# Mutations in a nanobody directed at Chloroflexota DinB

Target, damage-inducible protein DinB from Chloroflexota (possibly a single domain): MERMINRDGLMALYSYNAYANGLLLDTVEKLTEEQFSRRCSPSHGSVRSLLLHMLECEAFFLAQCQGQRFELEVASLPALADIRRQWRQLAEEQQGWITSLTHAGLTRQVRLELRGQELVFAVWELLLQAVVHSVHHRGELSVVCTGLGYPLPTMDIILHFIKQRGQSWPFD

Starting nanobody (VHH): QVQLQESGGGLVQPGGSLRLSCAASGSFLINSDLGWYRQPPGKQREWVATITPNERTKYADSVKGRFAISRDNAKNTVYLQMNDLKPEDTAVYYCNAARIFRESWGQGTQVTVSS

Predicted complex (target, then binder):
Amino acid sequence: MERMINRDGLMALYSYNAYANGLLLDTVEKLTEEQFSRRCSPSHGSVRSLLLHMLECEAFFLAQCQGQRFELEVASLPALADIRRQWRQLAEEQQGWITSLTHAGLTRQVRLELRGQELVFAVWELLLQAVVHSVHHRGELSVVCTGLGYPLPTMDIILHFIKQRGQSWPFD
Amino acid sequence: QVQLQESGGGLVQPGGSLRLSCAASGSFLINSDLGWYRQPPGKQREWVATITPNERTKYADSVKGRFAISRDNAKNTVYLQMNDLKPEDTAVYYCNAARIFRESWGQGTQVTVSS
């Protein structure tokens, strides 16, 4: 018996990912350009660099799943508006593509070359990796943005589910 | 896709200096680990230096104290300052940009250290 995440589960995770990235970007928009470029991310230098890392990883894993060449169109020092625009487009592509997947599509094997080594993953594993990776870095950005004076809002996934249902959060 | 082009190689006497540049086009370098590698005549390519997105640097033991890697993200360029050059530094030097699951390499620039 194989352990896997089905299409509906991935759709829930990707819907949340777009929601959470939106909240993140709304907070980041409050930063000055100096704060956006400041070396305050231990992993990637700046908030700008860390956002680009997250965007690039999400785009890369989708392209690998689709058997497409990975390409990210950006300036050498992208503005937040460019990052937001590309991420919005990517979120639409992610959700549209996942909606079309069958069980066979989710279990299809993908070959990746990583540092000269060929590795093989199922489509569902790579799709899961992309959003889990973004959760990890949103956690880092929460710490970084708090240190800059702009804490992230509550990003619990259950809050997203409640809002999708048109319900109020009882602790507001 | 990022495309990398090295420049600044040439012939230099022992003890001299050269500054290599590597300019990128087609994509940004800000999120990449950037590095320099070299291939001496008749030998395999070897690592020289790396600089991370947060500007932490590492060097091969053979070049520590003589070489300095730096980056200019606004110009989309990585540099290698090479001082106190020795005949054994003779090689084709390649720049490298590594992101999570992709590497890009330049075409190389020849450095020759000879009397």

The site centred on a target helix carrying L52, H53, E56, C57, F60 and F61, with a loop on either side. The binder's CDR1 lay against the helix and the loop bearing L72 and V74, CDR2 met the loop bearing R39, P42 and H44, and CDR3 covered E56 and the aromatic end of the helix. Numbering is sequential along each chain and follows no antibody scheme.

All structures, and every verdict on whether binding rose, fell or held, were computed rather than measured. Each variant was built from and compared with the incumbent, the best design up to that point.

## F to I at position 28

Mutating F to I at position 28 in CDR1 gave a poorer predicted binder and was not kept. The phenylalanine had rested against target L52, L72 and V74. The variant could not be placed reliably, so its contacts offered no explanation.

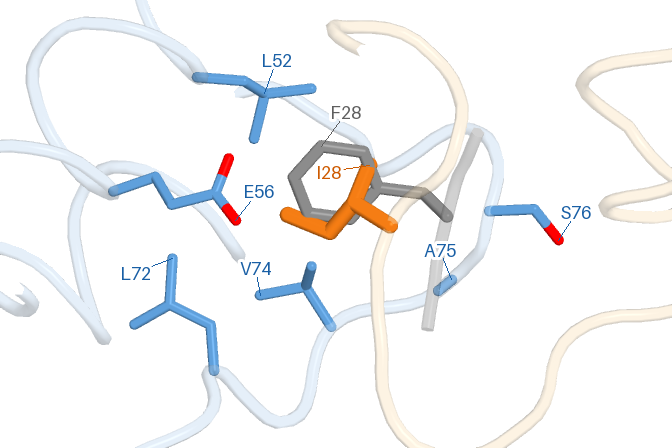
F to I at position 28 near target L52, L72 and V74, with the old side chain gray, the new one orange and target residues blue. In every panel, a dashed line is a polar contact in that particular model; the text counts only contacts that most of the models share.

## N to T at position 31

With N to T at position 31 in CDR1, predicted affinity rose, and the variant became the incumbent. Threonine kept asparagine's contacts with target L52 and H53, added S49 and hydrogen-bonded to E56. Binder I30 also gained a backbone hydrogen bond to target S49. A methyl paired with a hydroxyl probably suited this partly polar helix face.

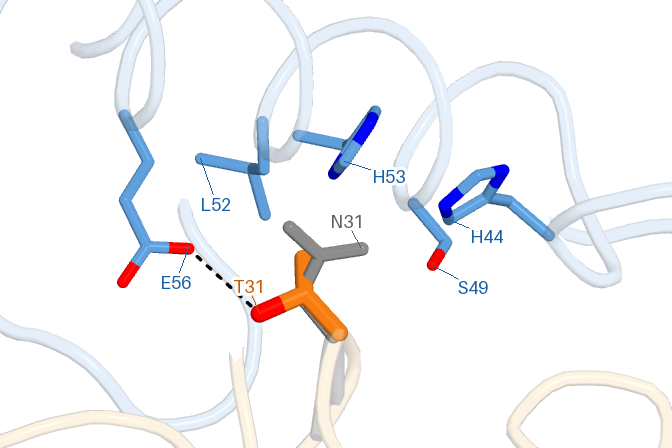
N to T at position 31, with target S49, L52, H53 and E56.

## F to D at position 28

The variant with F to D at position 28 greatly underperformed in silico and was discarded. Phenylalanine had touched target L52, L72, V74 and S76, whereas aspartate yielded no dependable binding mode. Burying a charge in this largely nonpolar patch may have been costly.

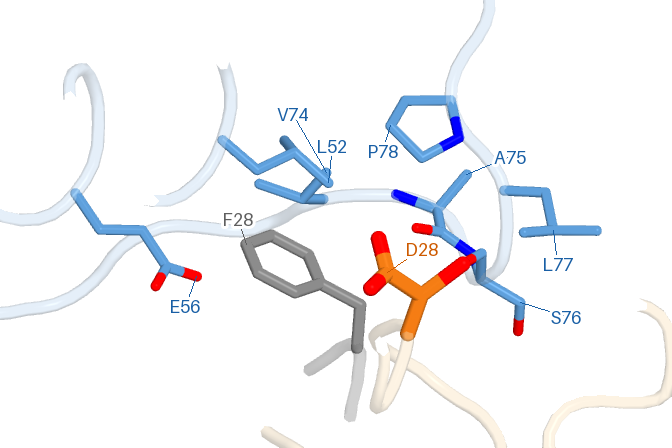
F to D at position 28, with target L52, E56, V74 and S76.

## P to R at position 53

Changing P to R at position 53 in CDR2 left predicted affinity about level, so proline stayed. Both residues lay against target H44, and arginine's charge found no partner. Small packing gains and losses elsewhere may have cancelled.

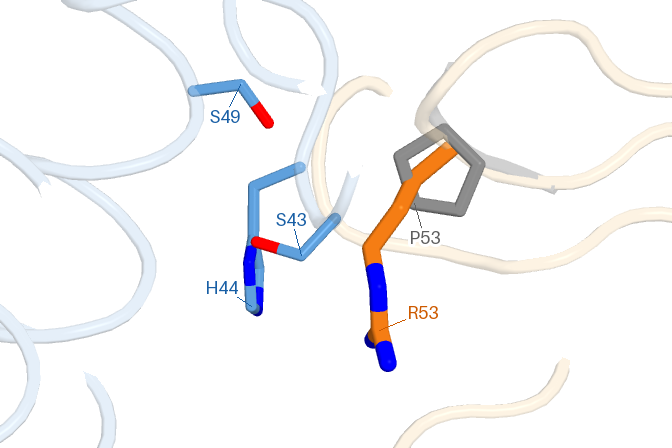
P to R at position 53, with target S43, H44 and S49.

## I to V at position 100

The mutation I to V at position 100 in CDR3 was expected neither to help nor to hurt, and was not adopted. Isoleucine had contacted target C57. The shorter valine also met E56 and F60, without evident benefit.

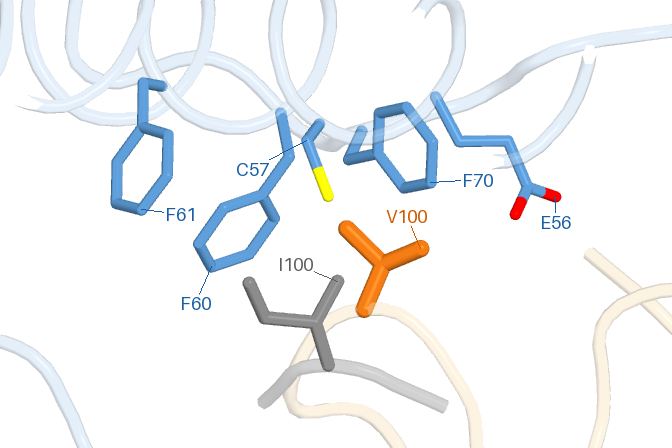
I to V at position 100, with target E56, C57 and F60.

## S to N at 27, F to L at 28, E to G at 55, R to K at 56

Combining S to N at position 27, F to L at 28, E to G at 55 and R to K at 56 gave a far poorer predicted binder, and the incumbent stood. No reliable complex emerged. Glycine could not preserve the salt bridge from binder E55 to target R39, but no single mutation could be blamed.

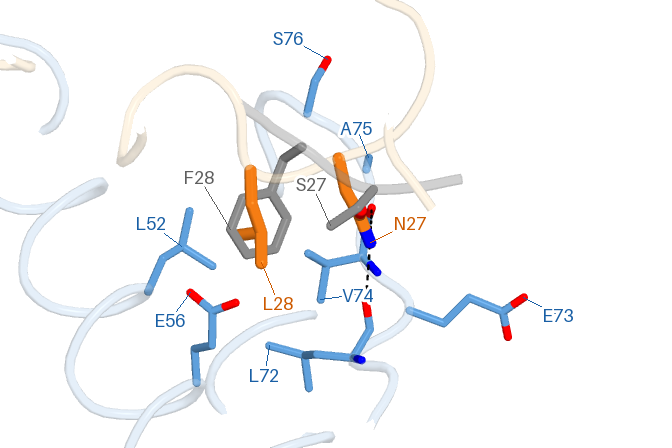
F to L at position 28 and S to N at 27, with target L52, L72, V74 and S76.

## F to S at position 28

The variant with F to S at position 28 outperformed the incumbent in silico and replaced it. Serine gave up the ring's contacts with target L52, L72 and V74, but stayed against S76 and hydrogen-bonded to its backbone. Binder I30 gained packing with target R48 and L52, while some framework and CDR3 contacts lapsed. Given the isoleucine and aspartate results, a small, uncharged hydrogen-bond donor seemed the suitable replacement for the ring.

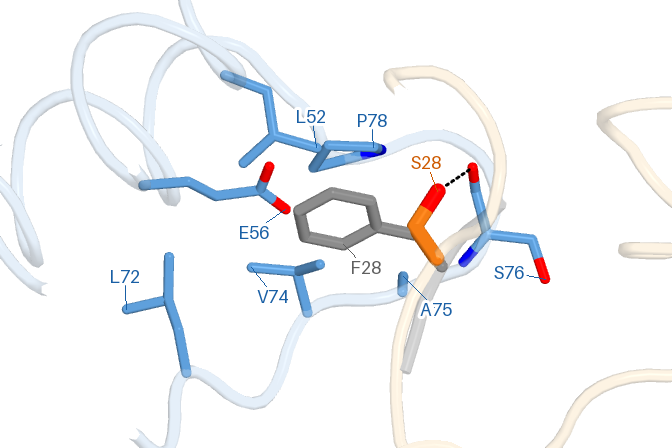
F to S at position 28, with target L52, L72, V74 and S76.

## S to D at 27, I to K at 30, P to W at 53, I to D at 100

With S to D at position 27, I to K at 30, P to W at 53 and I to D at 100, predicted affinity fell sharply, and the set was dropped. The variant's placement was uncertain. Binder I30 had lain against target R48, S49 and L52, so lysine may have been repelled by R48, although its effect was not isolated.

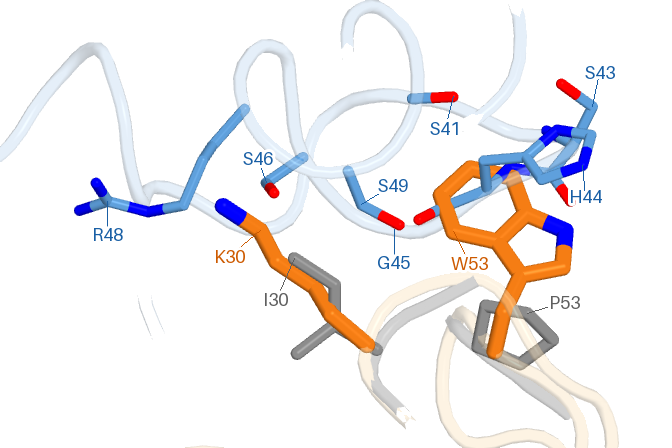
I to K at position 30 and P to W at 53, overlaid on the earlier design's pose, with target H44, R48 and S49.

## R to L at position 102

Mutating R to L at position 102 in CDR3 was expected to help and was carried forward. Arginine had touched target F70, whereas leucine engaged both F60 and F70, plausibly a better match for two aromatic rings. Binder I100 gained contacts with target C57 and F60, and framework A74 regained a backbone hydrogen bond to target S76.

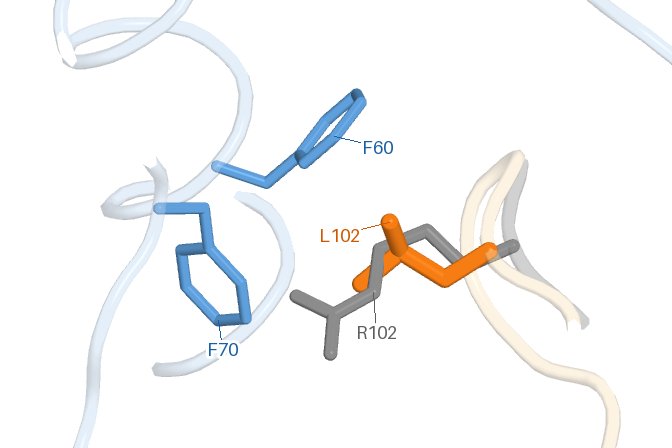
R to L at position 102, with target F60 and F70.

## R to D at position 56

The variant with R to D at position 56 in CDR2 was roughly equal by the score and was not retained. Arginine had only grazed target P42 and aspartate made no lasting contact, which probably explained why charge reversal mattered so little.

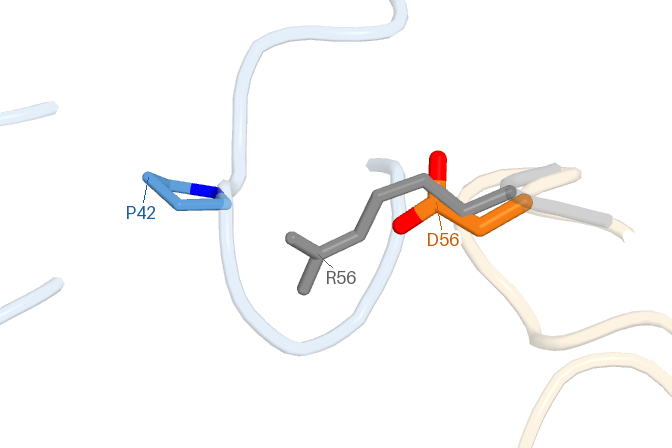
R to D at position 56, with target P42.

## S to F at 27, T to V at 31, N to T at 54, R to Y at 99

Together, S to F at position 27, T to V at 31, N to T at 54 and R to Y at 99 were far inferior by the score and were rejected. Binder F27 and T54 lost hydrogen bonds to the target backbone at L72 and P42, respectively. Target E56 lost both its hydrogen bond from binder T31 and its salt bridge with binder R99. New hydrogen bonds, from Y99 to target H53 and from the T54 backbone to target R39, apparently did not compensate. The individual costs remained unresolved.

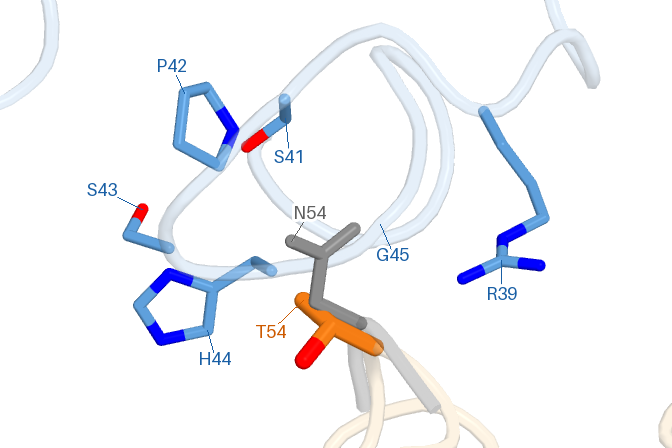
N to T at position 54, with target R39, P42, H44 and G45.

## L to I at position 29

After mutation of L to I at position 29 in CDR1, predicted affinity was essentially unchanged, and the incumbent remained. Neither side chain engaged the target consistently.

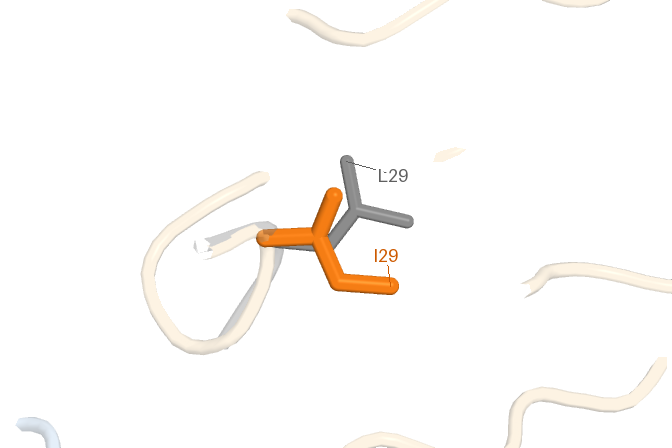
L to I at position 29, with no target residue near enough to draw.

## I to M at position 30

Changing I to M at position 30 in CDR1 gave a comparable predicted binder, which was not kept. Methionine retained target R48 and S49, traded L52 for L77 and made a backbone hydrogen bond to S49, apparently an even exchange.

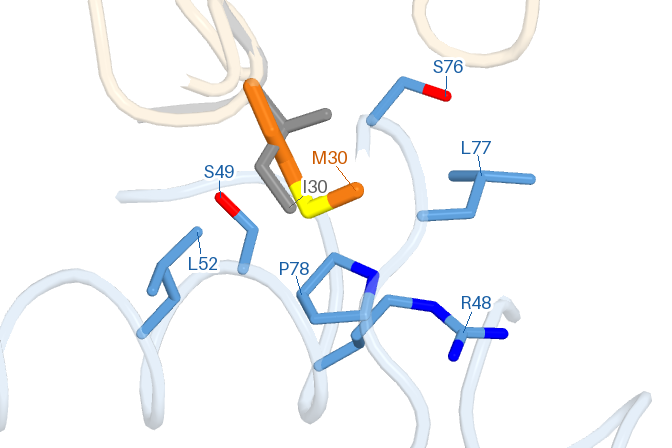
I to M at position 30, with target R48, S49, L52 and L77.

## L to I at 29, R to D at 56, A to L at 98, I to V at 100

The combination of L to I at position 29, R to D at 56, A to L at 98 and I to V at 100 was superior by the score and became the incumbent. Only V100 steadily touched the target, meeting E56, C57 and F60 as isoleucine had. Elsewhere, binder S27 gained a hydrogen bond to the target V74 backbone, and binder R99 reached target F70 and the L72 backbone. Binder I30 lost contact with target R48 and L52.

The benefit may have come from loop repositioning. Three of the mutations had been neutral singly, but L98 was never tried alone and could not be given the credit.

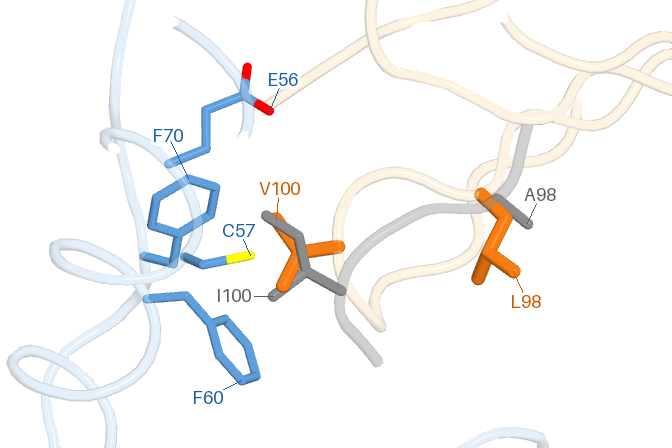
I to V at position 100 and A to L at 98, with target E56, C57, F60 and F70.

## I to L at position 30

The variant with I to L at position 30 roughly matched the incumbent in silico, so isoleucine stayed. Leucine extended packing from target S49 to R48, L52 and L77 but lacked the backbone hydrogen bond to S49, possibly offsetting that gain.

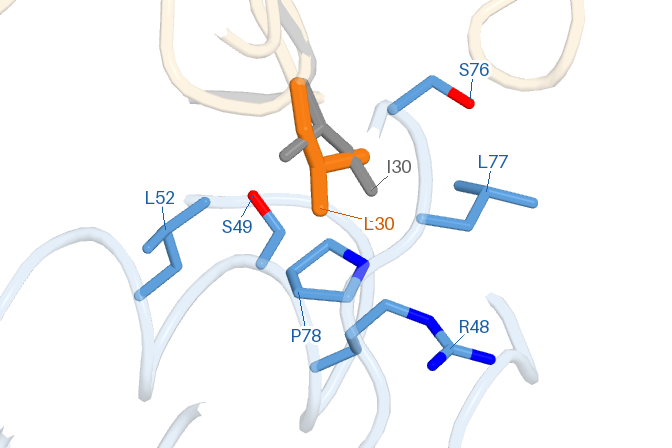
I to L at position 30, with target R48, S49, L52 and L77.

## The resulting design and the target's preferences

The best design carried S28, I29, T31, D56, L98, V100 and L102. It was a far better predicted binder than the start, with a confidently modelled interface.

Final sequence: QVQLQESGGGLVQPGGSLRLSCAASGSSIITSDLGWYRQPPGKQREWVATITPNEDTKYADSVKGRFAISRDNAKNTVYLQMNDLKPEDTAVYYCNALRVFLESWGQGTQVTVSS

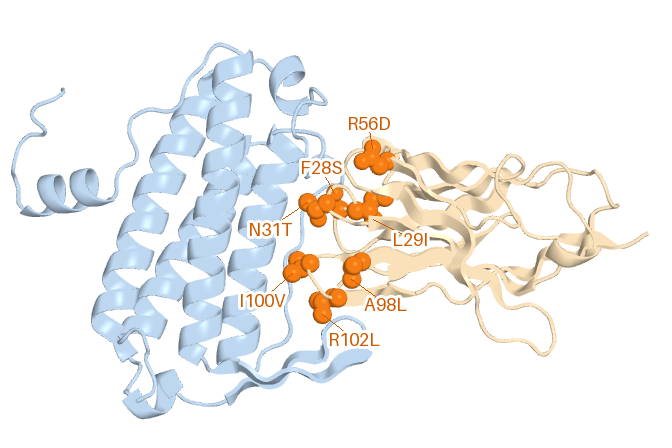
The whole final complex, with the target pale blue, the binder pale orange and side chains that differ from the start as orange spheres.

In CDR1, the predictions favored small hydroxyl side chains: S28 against the target S76 backbone and T31 against target E56. Binder S27 likewise bonded to the target backbone at L72 and V74. In CDR3, they favored nonpolar residues over target C57, F60, F61, F70 and L114: valine or isoleucine at 100, the unvaried F101, and leucine over arginine at 102.

The best model also kept salt bridges from binder R99 to target E56 and binder E55 to target R39, plus hydrogen bonds from binder N54 to target R39 and P42. None of these was tested alone. Binder positions 29, 53 and 56 tolerated the single mutations tried, and position 30 accepted methionine or leucine.

The predictions argued against isoleucine and especially aspartate at 28. Less directly, from combined mutations only, they cautioned against charges at 30 and 100 and against removing the polar partners of target E56 and R39.